Editing a minibinder against an archaeal ACT domain protein

The target is an ACT domain-containing protein from Candidatus Bathyarchaeota archaeon: MCGEYMLSIDGIGSIDTVIKSLLVIRRSRLKFRSVEATTNGYGVKIKIRINGLDDEASWIARKIESIASIASVQLLKGDC

The starting design is a 94-residue minibinder: QELELEESEFRIRIDRNSDGTISVSFRISDDGIDIDFRFSFGADEDGKPEVDWRQKVDGDKNTSKLFRALIRLLTIELAEELGLDPTDFKFDID

Co-folded model of the target and the binder:
């Protein structure tokens, strides 16, 4: 399906970083398909699959990147 | 201090199912403490609100606060998607 994106997010902290990332998506028009998040006590890795337009996905990636506990966000275009 | 959330290992998976419901799997594992929540919420076949859940509970107060915030966030999102009142979903984590 075209229009699917994955956000690969690296940050610090714990589940609160996941919640903040989800708040950004909730305030957008994008629908998540899935969220996966893991931590090893210090770093957090989050993968969010979303459907949307290129401009919307890029904007969300930048909004999440601005969260203080986020180290990086990579936006990947998913397969159809 | 707190081995609780900041130093605990956790794994979360949230899926939007094809029937419009949301499945949540949440696990924390650290030094012999093992908490596993699994549930789904949404509307059943008749369009009525439903929470379908099972749980392996180990009482960590800080974990419960953050997990409750996550559930509340997801409940609001699901209610908006399905046209339901978010207060129709009850979650009890203790």
């Amino acid at each position: 399906m075209c229009g699917e994106y994955m956000l690969s997010i690296d940050g610090i902290g714990s589940i609160d970083t996941v919640i903040k990332s989800l708040l950004v998506i909730r305030r957008s028009r994008l629908k998540f398909r899935s969220v996966e998040a893991t931590t090893n006590g210090y770093g957090v890795k989050i993968k969010i699959r979303i459907n949307g337009l290129d401009d919307e996905a890029s904007w969300i990636a930048r909004k999440i990147e601005s969260i203080a506990s986020i180290a990086s966000v990579q936006l990947l275009k998913g397969d159809c | 201090q707190e081995l609780e959330l900041e130093e605990s290992e956790f794994r979360i998976r949230i899926d939007r199912n094809s029937d419009g419901t949301i499945s949540v799997s949440f696990r924390i594992s650290d030094d012999g403490i093992d908490i596993d929540f699994r549930f789904s919420f949404g509307a059943d076949e008749d369009g009525k609100p439903e929470v379908d859940w099972r749980q392996k509970v180990d009482g960590d107060k800080n974990t419960s606060k953050l997990f409750r915030a996550l559930i509340r966030l997801l409940t609001i999102e699901l209610a908006e998607e399905l046209g339901l009142d978010p207060t129709d979903f009850k979650f009890d984590i203790d």

The site comprises a strand and a helix of the target. The binder's first strand pairs with target Arg33 to Thr39 through backbone hydrogen bonds, while the binder's helix lies against target Ile15, Ile19, Leu22, Leu23 and Arg26. All structures and binding outcomes here are predictions, with no measurements behind them. Each candidate carries several binder edits and is compared with the parent sequence, the best design up to that point.

The first candidate is S8D/F10I/E77A. Ser8 grazes target Thr39 and Gly41, Phe10 nestles among target Ser14, Ile15, Val18, Ala37 and Thr39, and Glu77 rests on target Phe32. Predicted affinity for the target decreases. No reliable complex emerges, so new contacts cannot be read, but smaller side chains at 10 and 77 may leave both ends of the site underfilled.

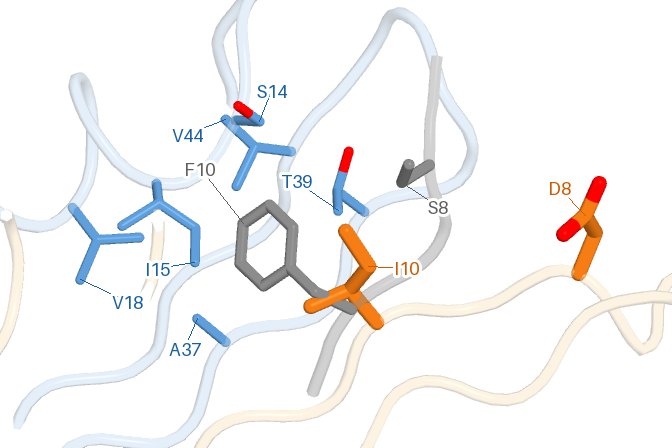
F10I and S8D near target Ile15, Val18 and Thr39, with old side chains gray, new ones orange and target residues blue. Dashes in these pictures mark polar contacts in a single prediction; the text goes by what most predictions agree on, which may be fewer bonds.

In R13H/I14P/A69S, the edits replace Arg13, which forms a salt bridge with target Glu36, Ile14, which contacts target Phe32 and Val35, and Ala69, which brushes target Ile19. The prediction is greatly reduced binding, with no dependable pose. Proline is the likeliest cause, since it lacks the amide hydrogen needed for normal strand pairing with target Val35.

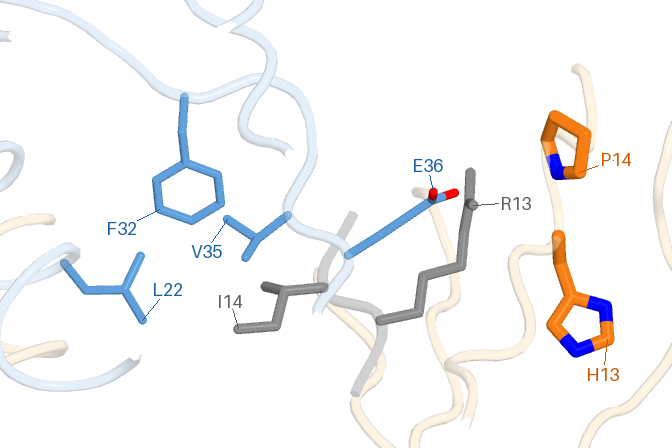
I14P and R13H, superimposed on the parent's pose, beside target Phe32, Val35 and Glu36.

S8A/F10I/E81N changes the lightly engaged Ser8, the well-packed Phe10, and Glu81, the salt-bridge partner of target Lys31. This is probably a neutral change in predicted binding. Ala8 makes only glancing contacts, Asn81 leaves the target, and Ile10 loses the ring's packing but keeps the backbone hydrogen bond to target Thr39. Neither ring nor salt bridge appears indispensable here, which shifts suspicion in the first candidate toward S8D or E77A.

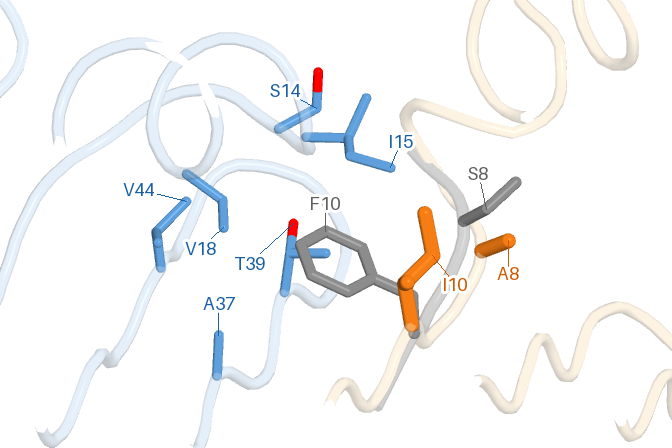
F10I and S8A with target Ile15, Val18, Ala37 and Thr39.

I12V/D15E/L73F alters Ile12, which leans on target Ile15, Asp15, which skims target Arg33 and Ser34, and Leu73, which meets target Ile19, Leu22 and Leu23. As a variant of the parent sequence, it is a weaker predicted binder, and its placement is uncertain. Valine may leave a gap, or the rigid phenyl ring may fit poorly against the target helix.

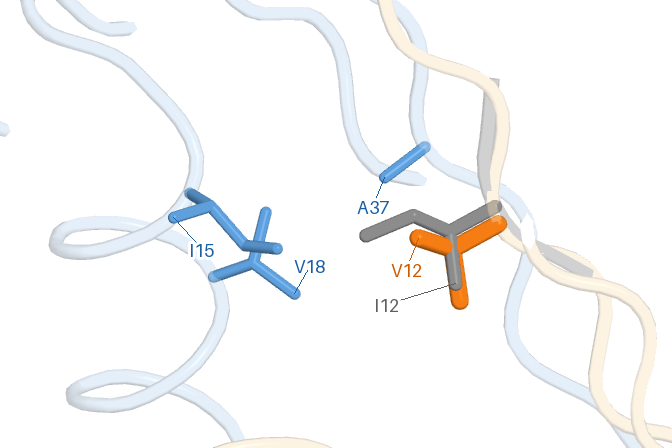
I12V beside target Ile15, Val18 and Ala37.

Next comes E6Y/F10I/R16E. Glu6 lies loosely by target Ser14, Gly41 and Tyr42, Phe10 sits against target Ile15 and Val18, and Arg16 hydrogen-bonds to the backbone of target Phe32 and Arg33. With these edits, the target is expected to find the binder a much looser partner. No trustworthy pose results. Since F10I has been tolerated once, losing Arg16's hold at the end of the strand is a plausible cause, though E6Y may contribute.

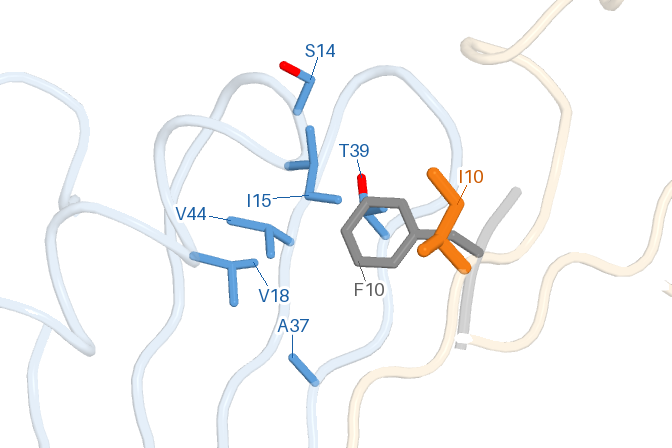
F10I among target Ser14, Ile15, Val18 and Thr39.

R11F/I14Y/D15W puts three aromatic residues into the pairing strand, where Arg11 touches target Thr38, Ile14 meets target Phe32 and Val35, and Asp15 lightly contacts target Arg33 and Ser34. Modelled binding is severely impaired, and the docking is unresolved. Tyrosine may be too large and polar for the space that isoleucine fills.

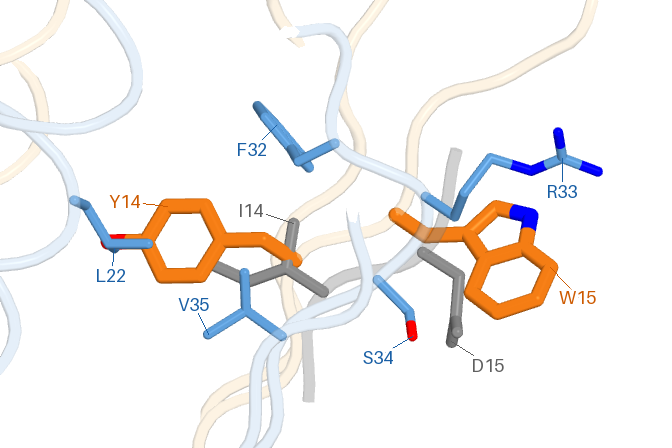
I14Y and D15W near target Phe32, Arg33, Ser34 and Val35.

F10H/R16G/E81D replaces Phe10 beside target Ile15 and Val18, Arg16 along the backbone of target Phe32 and Arg33, and Glu81 opposite target Lys31. Computed affinity falls sharply, leaving no credible complex. Histidine brings polarity into a largely hydrophobic patch, and glycine removes a side chain while making the strand more flexible, so the pairing may fray at both ends.

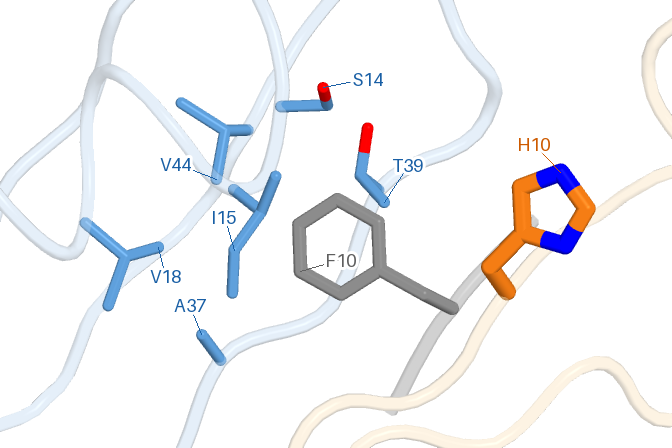
F10H with target Ile15, Val18, Ala37 and Thr39.

In I12L/L78A/E81N, the original Ile12 contacts target Ile15 and pairs with the backbone of target Ala37, Leu78 has no lasting target contact, and Glu81 bridges to target Lys31. The prediction is greatly enhanced binding, and this candidate becomes the parent sequence. Leu12 keeps the backbone bond and now rests against target Ala37, while residues 78 and 81 stay off the target. Elsewhere, binder Arg16 settles on target Phe32 and binder Leu66 on target Asp16. Leucine's different branching may seat the strand better, but L78A could also act indirectly, and neither is tested alone.

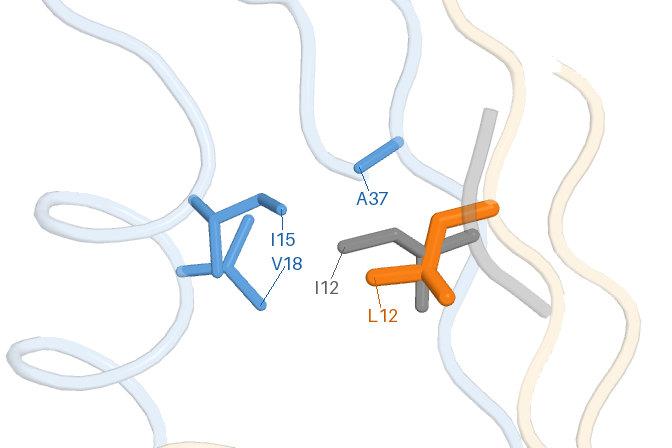
I12L beside target Ile15, Val18 and Ala37.

S8T/I14N/E77Q edits Ser8, at the fringe of target Thr39, Ile14, against target Phe32 and Val35, and Glu77, which in this parent touches target Phe32 and forms a salt bridge with target Arg26. The result is probably a far worse binder, with no well-defined pose. Asparagine would put a polar amide against hydrophobic surface, and glutamine would give up the charge pairing.

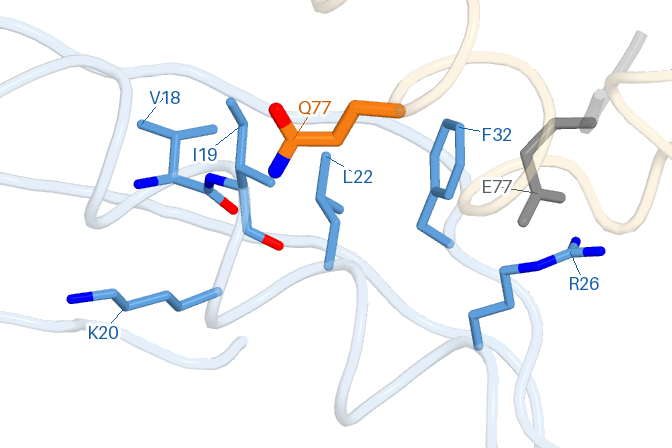
E77Q, superimposed on the parent's pose, near target Leu22, Arg26 and Phe32.

S8G/R13I/L70I changes Ser8 near target Thr39, Arg13 opposite target Glu36, and Leu70, which lies on target Ile15 and Ile19. It is predicted to bind about as effectively as the parent sequence, which is retained. Ile13 gives up the salt bridge, and Ile70 shifts to target Ile19 and Leu22, apparently trading one hydrophobic contact for another. Binder Leu12 loses its packing against target Ala37, so that contact alone seems unlikely to explain the earlier gain.

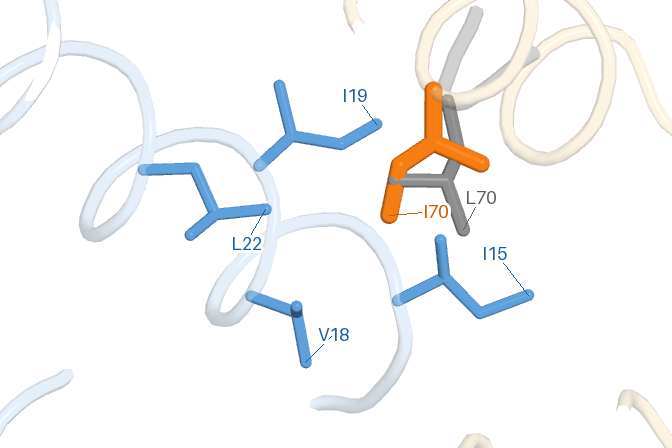
L70I with target Ile15, Ile19 and Leu22.

S8A/E9D/D15R replaces three residues with only faint contacts: Ser8 with target Thr39, Glu9 with target Thr39 and Asn40, and Asp15 with target Arg33 and Ser34. The target is expected to find this candidate a tighter partner, and it becomes the parent sequence. Asp9 fits against target Thr39 and Asn40 and hydrogen-bonds to the backbone of target Gly41, while Ala8 and Arg15 remain peripheral. The shorter acid probably suits this loop, although its effect is not isolated. The gain comes even though binder Arg13 loses its salt bridge to target Glu36.

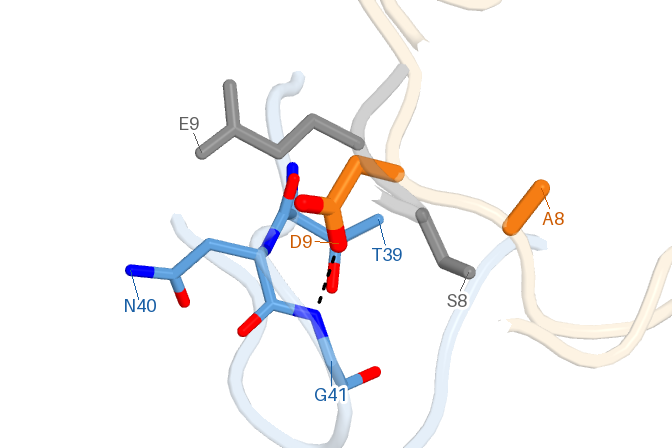
E9D and S8A beside target Thr39, Asn40 and Gly41.

In Q1D/F10I/L73K, the original Gln1 has no steady partner, Phe10 contacts target Ser14, Ile15, Ala37 and Thr39, and Leu73 covers target Leu22 and Leu23. Predicted binding is heavily impaired, and no convincing arrangement is found. Lysine would place a charge on two leucines and near target Arg26, a likely penalty on top of losing the Phe10 ring.

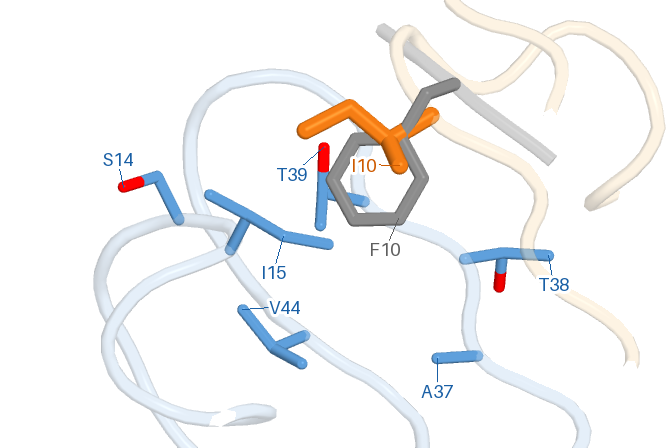
F10I with target Ser14, Ile15, Ala37 and Thr39.

E6R/F10I/I35L removes the same ring from beside target Ile15 and Ala37, and changes Glu6 and Ile35, neither of which holds a target contact in this parent. Predicted affinity drops steeply, without a reliable pose. The contacts do not settle why. Phe10 may matter more in this background, or the other edits may act through charge or the binder's own fold.

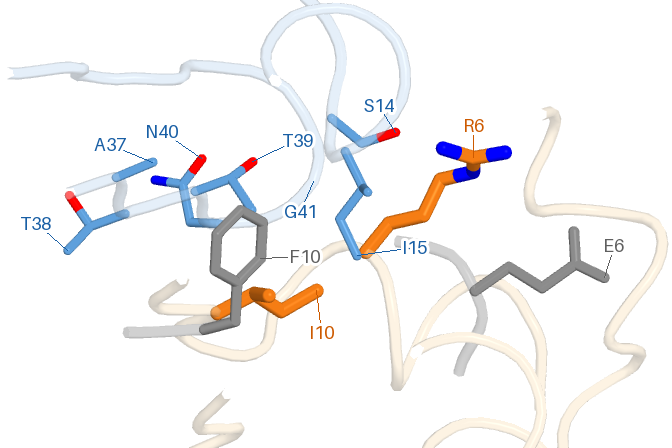
F10I and E6R near target Ile15, Ala37, Thr39 and Asn40.

E6R/F10I/L73K combines edits at the unengaged Glu6, at Phe10 by target Ile15, and at Leu73 over target Leu22 and Leu23. The prediction is strongly reduced binding, again with uncertain docking. Both candidates carrying F10I with L73K fare badly, consistent with a cost for weakening two hydrophobic contacts together, but the two edits cannot be separated.

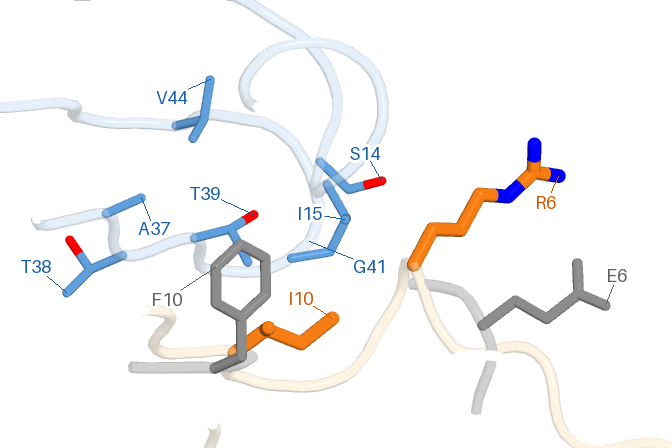
F10I and E6R near target Ser14, Ile15, Thr39 and Gly41.

I14L/L66R/A69L alters Ile14 on target Phe32 and Val35, Leu66 on target Ile15 and Asp16, and Ala69 at the edge of target Ile19. This is probably a worse binder. Leu14 keeps the old contacts, Arg66 adds a salt bridge to target Asp16, and Leu69 still only brushes the target. However, binder Leu12, Arg16 and Phe67 lose their packing on target Ala37, Phe32 and Ile15, respectively. The new charge pair seems not to repay a poorer fit across the interface.

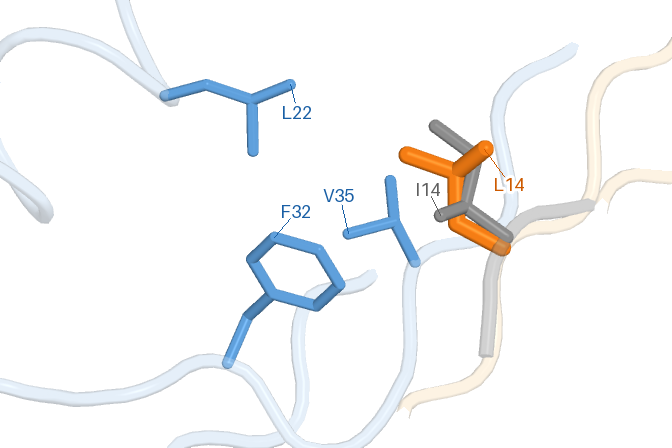
I14L beside target Leu22, Phe32 and Val35.

E6N/D9T/R16E replaces the unengaged Glu6, Asp9 at the loop of target Thr39 to Gly41, and Arg16, which lies along target Lys31, Phe32 and Arg33. Relative to the parent sequence, it is a much weaker predicted binder, with no secure pose. Glutamate might seem to complement target Lys31, but arginine's packing and hydrogen bonding may be worth more than relief from like-charge repulsion. Losing the Asp9 hydrogen bond could add to the cost.

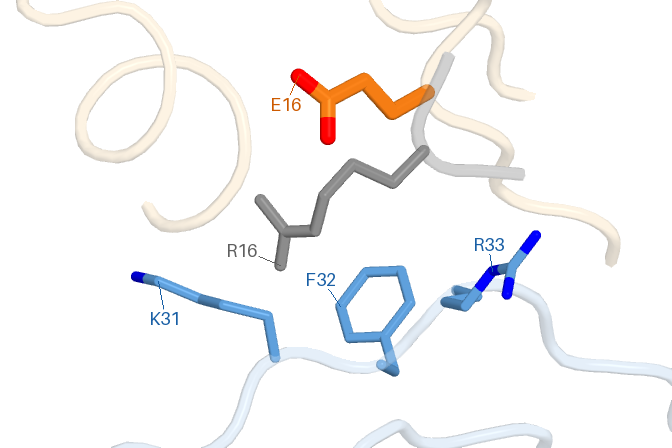
R16E, superimposed on the parent's pose, with target Lys31, Phe32 and Arg33.

The best design overall carries S8A/E9D/I12L/D15R/L78A/E81N. It has a confidently modelled interface and is predicted to bind far better than the starting design: QELELEEADFRLRIRRNSDGTISVSFRISDDGIDIDFRFSFGADEDGKPEVDWRQKVDGDKNTSKLFRALIRLLTIEAAENLGLDPTDFKFDID

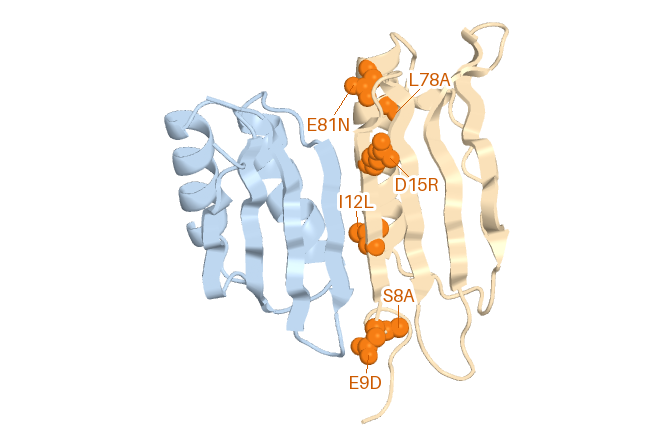
The final complex, with the target pale blue, the binder pale orange and side chains that differ from the start as orange spheres.

For this target, the predictions favor an unbroken binder strand whose residues 10, 12, 14 and 16 pair with target Thr39, Ala37, Val35 and Arg33. The preferred side chains are phenylalanine at 10, leucine at 12, isoleucine at 14 and arginine at 16, preceded by a short acid at 9 to reach the backbone of target Gly41. On the binder helix, they favor hydrophobic residues at 66, 67, 70 and 73 to cover target Ile15, Ile19, Leu22 and Leu23, with glutamates at 77 and 80 facing target Arg26 and Lys31. The salt bridges from binder positions 13 and 81 appear dispensable, and position 8 tolerates alanine or glycine.

The predictions argue against proline, polar or bulky residues at 14, where even leucine appears only in a weaker candidate. They also disfavor glutamate or glycine at 16, lysine or phenylalanine at 73, and loss of the charge at 77. Because every edit comes with others, these preferences remain inferences about combinations.